# Substitutions in a helical minibinder against inositol monophosphatase 2-like

The starting design is an 81-residue minibinder with two helices joined by a short loop. Its target is an inositol monophosphatase 2-like sequence from Schizophora flies, against which it finds no reliable placement.

Target sequence: MTYNYTEKELKTYYDVALEQVNKCGQIFMEGYRKSKLDAKVKDAYWDFVTVYDVQIEQTLCQSLKAAFPESIFIGEEETSSTKNKMKLTDAPTWILDPIDGTTNFMHKLPFSAISLALTINKQLVMGVVYNPAANELYSAWKANGAYLNGQRIHVSGARKVCNTK

Starting design: SEKEREKELEKLEKEYEELEKEAEEIEEQLEEVADEYAESGPDDLDEAKKYVKRFKELLMRLWRVVREMRRIFAEMVMLAQ

This is the structural model for those sequences.
């Protein structure tokens, strides 16, 4: 393996990723509110998706590369353009989908979200999905389970509410 | 009615426990996707994105389960008062 890291270092990747994705929620919500208030014009909707995708991608790229200079950032734009099949390396690699889906996403909850993943040594070590409109940030990181808004989602052990109370 | 309240609490506790089991299964699937990713060692981004997409879908599915668990727990607290 080319990159050594401890669980403490993985937690640092995780904490910074959560912070930066959360900050991008303001960009997302600004566009979301503006789109909702304006009349629903199909061309305006596509412009909204394009502009805010780019802003979120640029913001995350800048902040994550500043915090982790050895990492590689792969956004939606880089996967769709001039590159052949981009080859993965062992380097820490961020994979971003800044606004996940449009038409088919409307049939799922939440209907739009910021999605970010991290690989290290070609292993998927964390994922973050943030729905700013619902103020819900889901995350999971290797060997530590899943979280909603920073709190462990699963409560171990069953507990009856009326027991001895 | 106290009898009706106790029946509803028992029903809600059972539903909560079933959702808790589902959440545990989804967490296991999240670990399995990460392990499968590591074992396959995808060489290109398109292949890596298939695993990332499945990981994302499991996270969103887990959220829906936990959201329902939280709703049920709040109802149980209300009834137990």
């Amino acid at each position: 393996m080319t990159y050594n890291y401890t669980e403490k270092e993985l937690k640092t990747y995780y904490d910074v990723a959560l912070e930066q994705v959360n900050k991008c929620g303001q960009i997302f919500m600004e566009g979301y509110r503006k789109s909702k208030l304006d009349a629903k014009v199909k061309d305006a909707y596509w412009d909204f998706v394009t502009v805010y995708d780019v802003q979120i991608e640029q913001t995350l790229c800048q902040s994550l590369k500043a915090a982790f200079p050895e990492s590689i950032f792969i956004g939606e734009e880089e996967t769709s353009s001039t590159k052949n099949k981009m080859k993965l390396t062992d380097a820490p690699t961020w994979i971003l989908d800044p606004i996940d889906g449009t038409t088919n996403f409307m049939h799922k909850l939440p209907f739009s979200a910021i999605s970010l993943a991290l690989t290290i040594n070609k292993q998927l070590v964390m994922g973050v999905v943030y729905n700013p409109a619902a103020n819900e940030l889901y995350s999971a990181w290797k060997a530590n389970g899943a979280y909603l808004n920073g709190q462990r989602i699963h409560v171990s052990g069953a507990r009856k509410v009326c027991n001895t109370k | 009615s106290e009898k009706e309240r106790e029946k509803e609490l028992e029903k809600l506790e059972k539903e909560y426990e079933e959702l808790e089991k589902e959440a545990e299964e989804i967490e296991e699937q999240l670990e399995e996707v990460a392990d499968e990713y590591a074992e396959s060692g995808p060489d290109d981004l398109d292949e890596a994105k298939k695993y990332v997409k499945r990981f994302k879908e499991l996270l969103m599915r887990l959220w829906r389960v936990v959201r329902e668990m939280r709703r049920i727990f709040a109802e149980m607290v209300m009834l137990a008062q």

All structures and outcomes here come from computing and comparing modelled interfaces, and none is measured. Each round alters the baseline, the best design up to that point.

## Round 1: W63M

Our calculations indicate that W63M favors complex formation. The binder now takes a defined position, with M63 on helix 2 packing against target Y138 and hydrogen bonding to it through the backbone. Flexible methionine may fit where a rigid indole could not, though there is no dependable earlier pose for comparison. W63M enters the baseline.

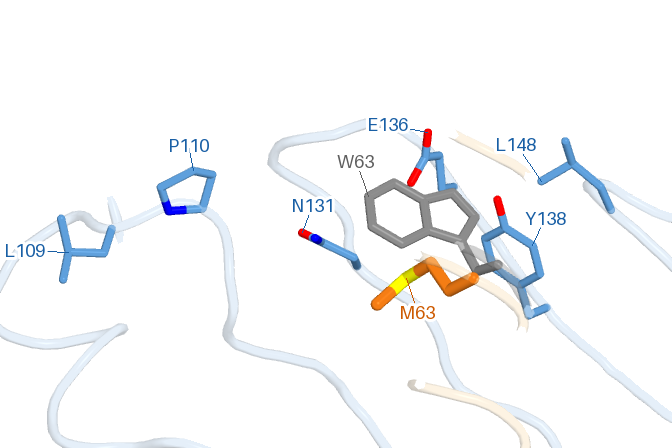
W63M near target N131, E136 and Y138, with the old side chain gray, the new one orange and target residues blue. Each close-up shows one of several predicted models, with close polar atoms joined by dashes; the text goes by what most predictions agree on, which may be fewer bonds.

## Round 2: F55Q

Scoring F55Q suggests much better binding. On helix 2, glutamine keeps phenylalanine's contacts with target L124 and G127 but leaves A140. Binder D44 gains a salt bridge to target K85 and binder K49 a hydrogen bond to the backbone of target T79, while binder K56 loses its salt bridge to target D100 and the M63 hydrogen bond goes. A slimmer, polar residue may let the helix settle differently. F55Q is carried forward.

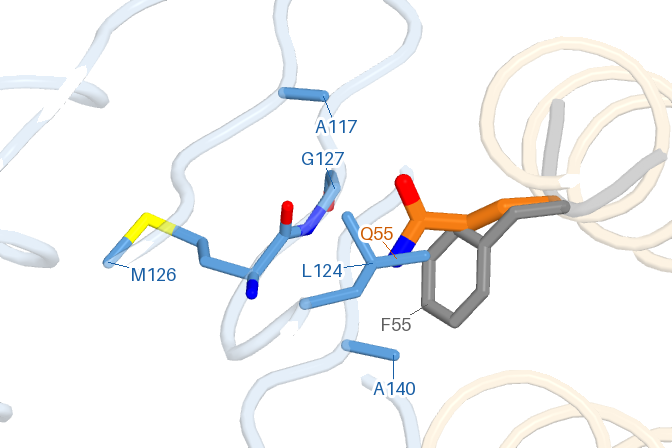
F55Q beside target L124, G127 and A140.

## Round 3: L30F

What L30F is predicted to do to binding is weaken it sharply. Leucine on helix 1 only grazes target A140, whereas phenylalanine packs against it. However, the salt bridge from binder D44 to target K85 breaks, and binder K56 pairs with target D100 again. The ring may gain its contact by displacing the rest of the binder. L30 stays.

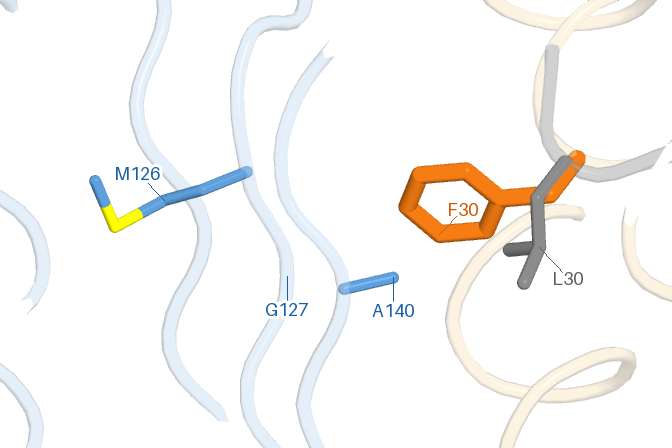
L30F beside target M126, G127 and A140.

## Round 4: E13I

E13I — predicted call: no real difference. Glutamate on helix 1 brushes target C162. Isoleucine rests against both R159 and C162, and binder E10 gains a salt bridge to that arginine. These additions near the end of the target chain bring no clear benefit, so the baseline stands.

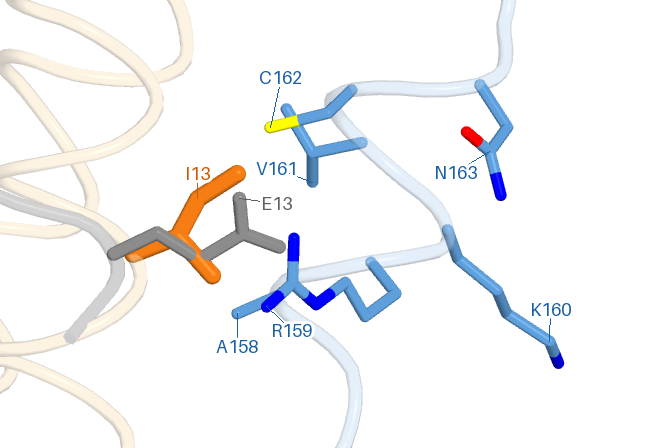
E13I near target R159 and C162.

## Round 5: E27M

Our calculations indicate that E27M disfavors complex formation. On helix 1, E27 forms a salt bridge with target R152 and a hydrogen bond to the backbone of A146. Methionine still packs against A146 but makes neither polar link, and binder E31 loses its hydrogen bond to the backbone of target A143. The carboxylate appears to matter, and E27 is retained.

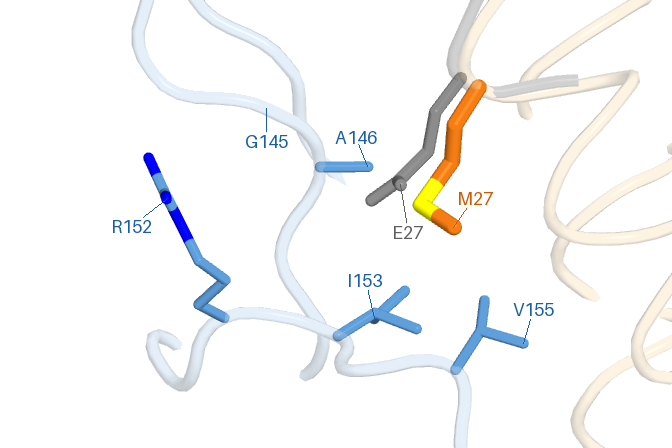
E27M beside target A146 and R152.

## Round 6: Q55R+K56Y

Scoring Q55R+K56Y suggests much poorer binding. In the baseline, Q55 lies against target L124 and G127, while K56 contacts target D97, I99 and S115 and pairs its charge with D97. With both helix 2 residues enlarged, the binder has no reliable pose. Crowding or the relocated charge could be responsible, and the two effects cannot be separated. Neither substitution is kept.

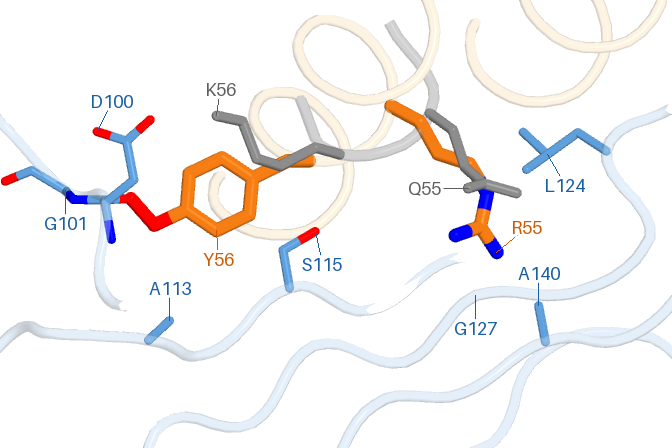
Q55R+K56Y near target S115, L124 and G127.

## Round 7: E24M

What E24M does to predicted binding is leave it about as is. Glutamate on helix 1 has only a marginal contact with target V155, and methionine lies against H154 instead. Binder R67 and R70 also reach target E136 and L148, with no clear payoff. E24 remains.

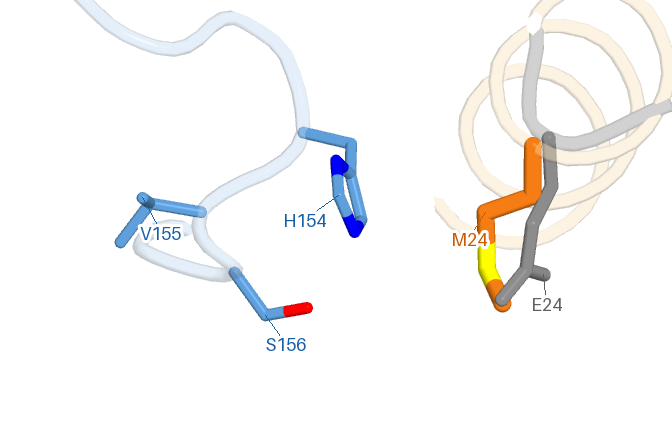
E24M near target H154 and V155.

## Round 8: L9A

L9A — predicted call: essentially no difference. Leucine, early in helix 1, just reaches target C162, and alanine has no persistent contact. The trimmed side chain probably contributed little to the interface. The baseline is unchanged.

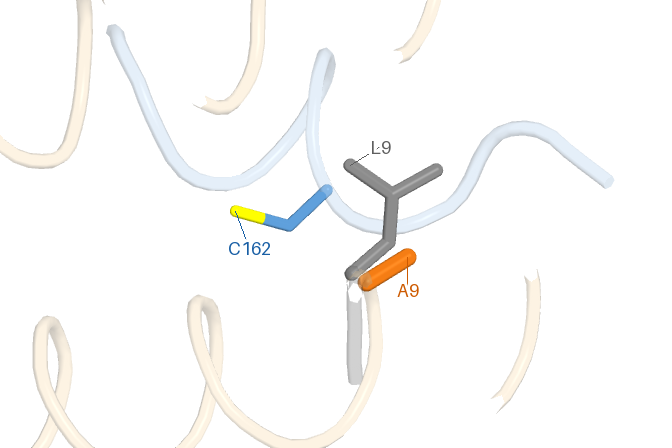
L9A near target C162.

## Round 9: Q55L

Our calculations indicate that Q55L strongly disfavors complex formation. Leucine touches target L124 and G127 just as glutamine does, so local contacts do not explain the drop. Farther off, binder E31 loses its hydrogen bond to target A143 and binder D44 its salt bridge to target K85. Since both leucine and phenylalanine trail glutamine, this site may prefer an unbranched, polar amide. Q55 stays.

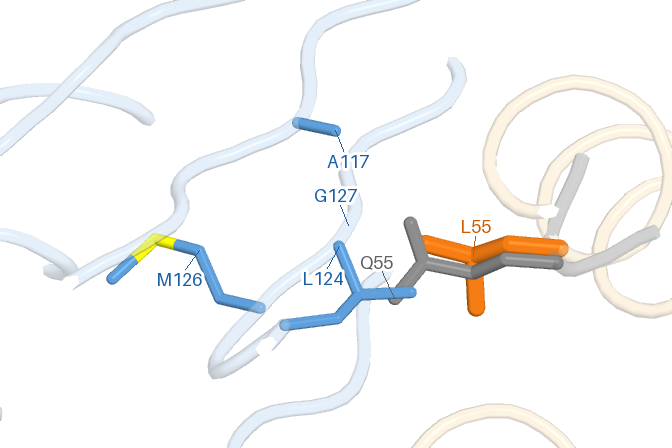
Q55L beside target L124 and G127.

## Round 10: L62I

Scoring L62I suggests poorer binding. Leucine on helix 2 spans target Y138 and I153, but isoleucine keeps only I153. Moving the branch closer to the backbone plausibly costs reach toward the tyrosine, and isoleucine also suits helices less well. L62 is retained.

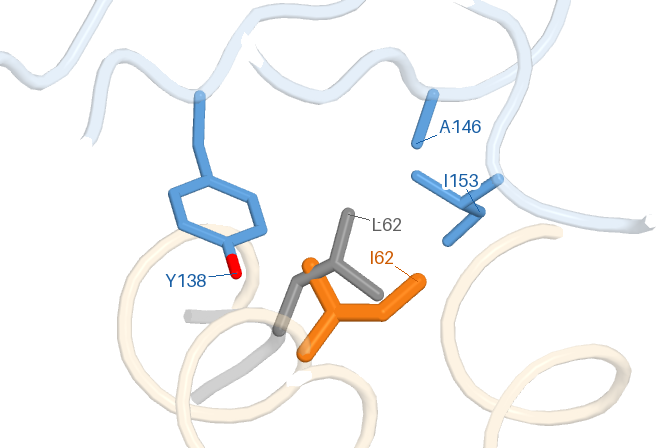
L62I beside target Y138 and I153.

## Round 11: A38Y

What A38Y is expected to do to binding is weaken it. Alanine on helix 1 skims target Q123, and tyrosine presses against it. Meanwhile binder V52 and K56 lose packing on target D97, and K56 turns up against target D100. The added bulk may shift the neighboring helix, and A38Y is dropped.

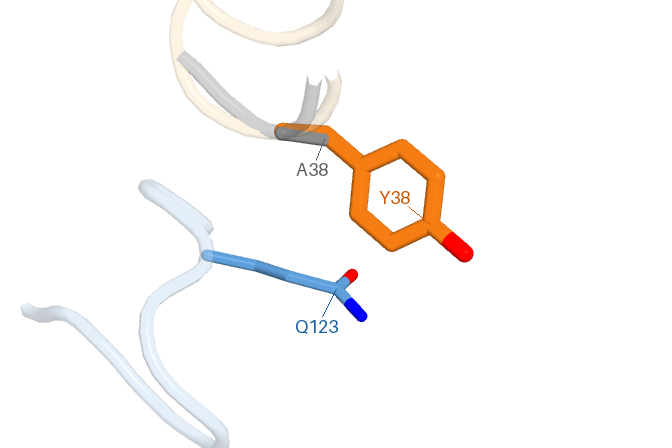
A38Y beside target Q123.

## Round 12: L45F

L45F — predicted call: worse. At the start of helix 2, leucine nestles among target I74, E78, T79, N84 and I95. Phenylalanine preserves the backbone hydrogen bond to target M86 but packs only against I74 and M86. Binder K49 also loses its hydrogen bonds to the backbone of target T79 and S81, suggesting that a flat ring fits this pocket poorly. L45 stays.

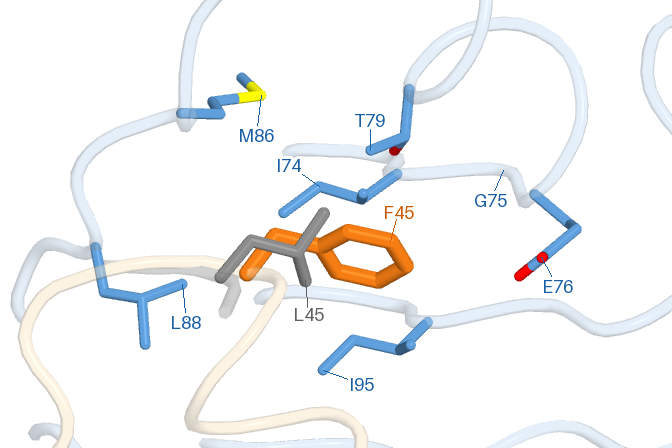
L45F among target I74, T79, M86 and I95.

## Round 13: K56N

Our calculations indicate that K56N strongly disfavors complex formation. Asparagine hydrogen bonds to target S115 but gives up lysine's packing on D97, I99 and S115 and its salt bridge to D97. Binder K49 picks up that acid and loses its hydrogen bond to target T79. The short side chain probably covers too little of this surface, and it is not kept.

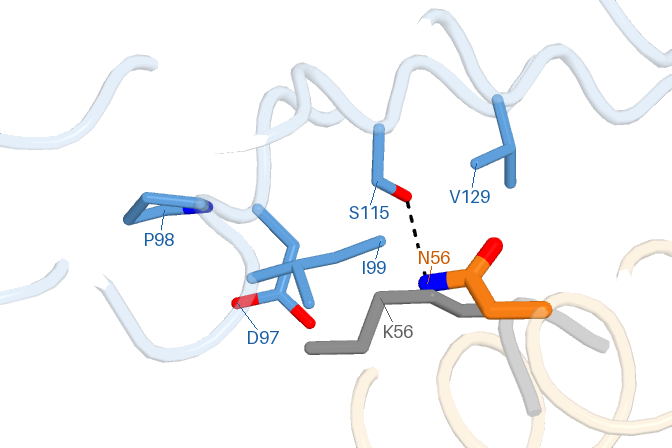
K56N near target D97, I99 and S115.

## Round 14: E13A

Scoring E13A suggests roughly unchanged binding. Alanine, like glutamate, makes only glancing contact with target C162. Together with E13I, this implies that the position is insensitive to both size and charge. The baseline stands.

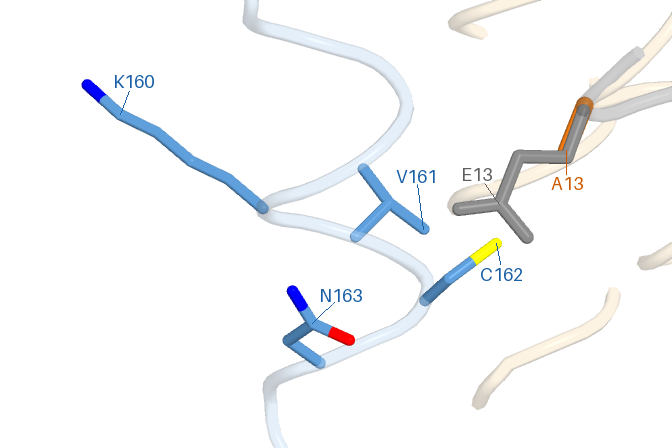
E13A near target C162.

## Round 15: M60F

What M60F does to modelled binding is leave it much the same. On helix 2, phenylalanine keeps methionine's contacts with target I99 and V129 and adds F105. This hydrophobic patch seems to accept either residue without rewarding the ring. M60 remains.

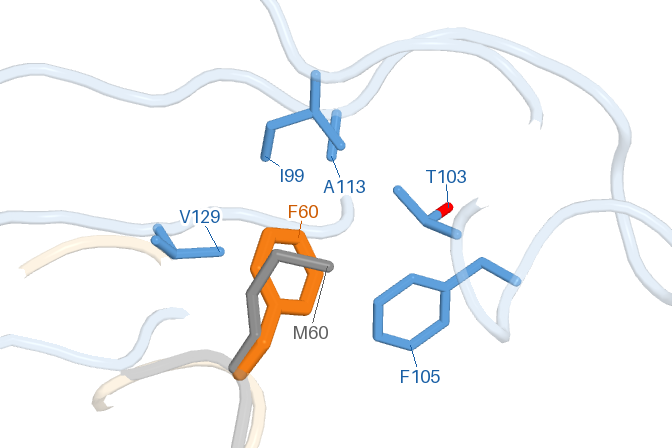
M60F among target I99, F105 and V129.

## Round 16: Y37F+M63F

Y37F+M63F — predicted call: far worse. On helix 1, F37 retains tyrosine's contacts with target T119, K122, Q123 and L124 and adds L88, while F63 still lies against target Y138. The losses include the hydrogen bonds from binder E27 and E31 to the backbone of target A146 and A143. A ring at position 63 may be awkward, as tryptophan seemed to be, but the missing hydroxyl at 37 could also matter. Both substitutions are dropped.

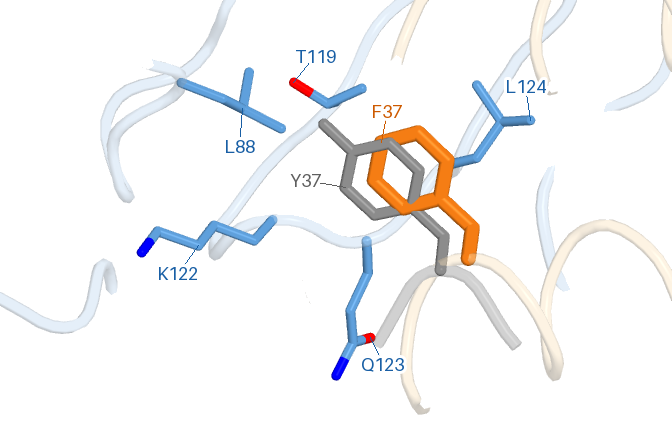
Y37F beside target L88, T119, K122, Q123 and L124.

## Round 17: A34M+K56F

Scoring comes next for A34M+K56F, and our calculations indicate that the pair favors complex formation. Alanine on helix 1 hardly reaches target L124, whereas methionine extends across L124, V125, W141 and K142. On helix 2, F56 gives up lysine's salt bridge and I99 contact but covers target D97, S115, L116, A117 and V129. Broader nonpolar packing plausibly explains the gain, though neither substitution can be credited alone. Both are carried forward.

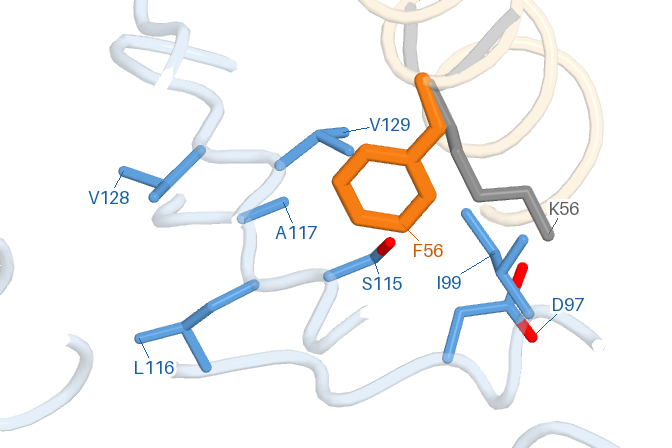
K56F against target D97, S115, L116, A117 and V129.

## The resulting design

The best design is W63M+F55Q+A34M+K56F. It has a confidently modelled interface and is predicted to bind far better than the starting design.

Final sequence: SEKEREKELEKLEKEYEELEKEAEEIEEQLEEVMDEYAESGPDDLDEAKKYVKRQFELLMRLMRVVREMRRIFAEMVMLAQ

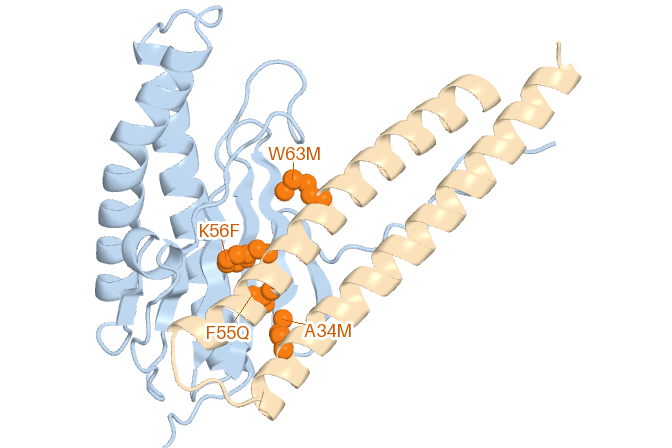
The final complex, with the target pale blue, the binder pale orange and side chains that differ from the start shown as orange spheres.

## What this target wants from a binder

The predictions favor a largely hydrophobic helix 2 laid across the target's strands. Binder L45 fits by target I74 and I95, and binder V52, F56 and L59 cover the surface from target I95 through A117 to V129. Binder L62, M63 and V66 gather around target Y138, while binder F73, M76 and V77 continue toward target A158 and V161, although those end positions are untested. Leucine is preferred at 45 and 62, methionine at 63 and glutamine at 55. Position 56 seems to need reach, supplied by lysine or by phenylalanine in combination with M34.

On helix 1, the favored design places M34 and Y37 against the strand bearing target L124. Polar links surround this packing: binder E27 holds target R152 and the A146 backbone, and binder E31 bonds to the backbone of target A143. Binder D43, K53 and R67 pair with target K122, D97 and E136, respectively.

The predictions argue against rings at binder positions 30, 38 and 45, leucine or phenylalanine at 55, asparagine at 56 and loss of the acid at 27. The combinations Q55R+K56Y and Y37F+M63F are also best avoided. Positions 9, 13, 24 and 60 tolerate the substitutions tried, with little predicted gain. An added local contact is not enough, since several disfavored designs gain one while losing polar links elsewhere.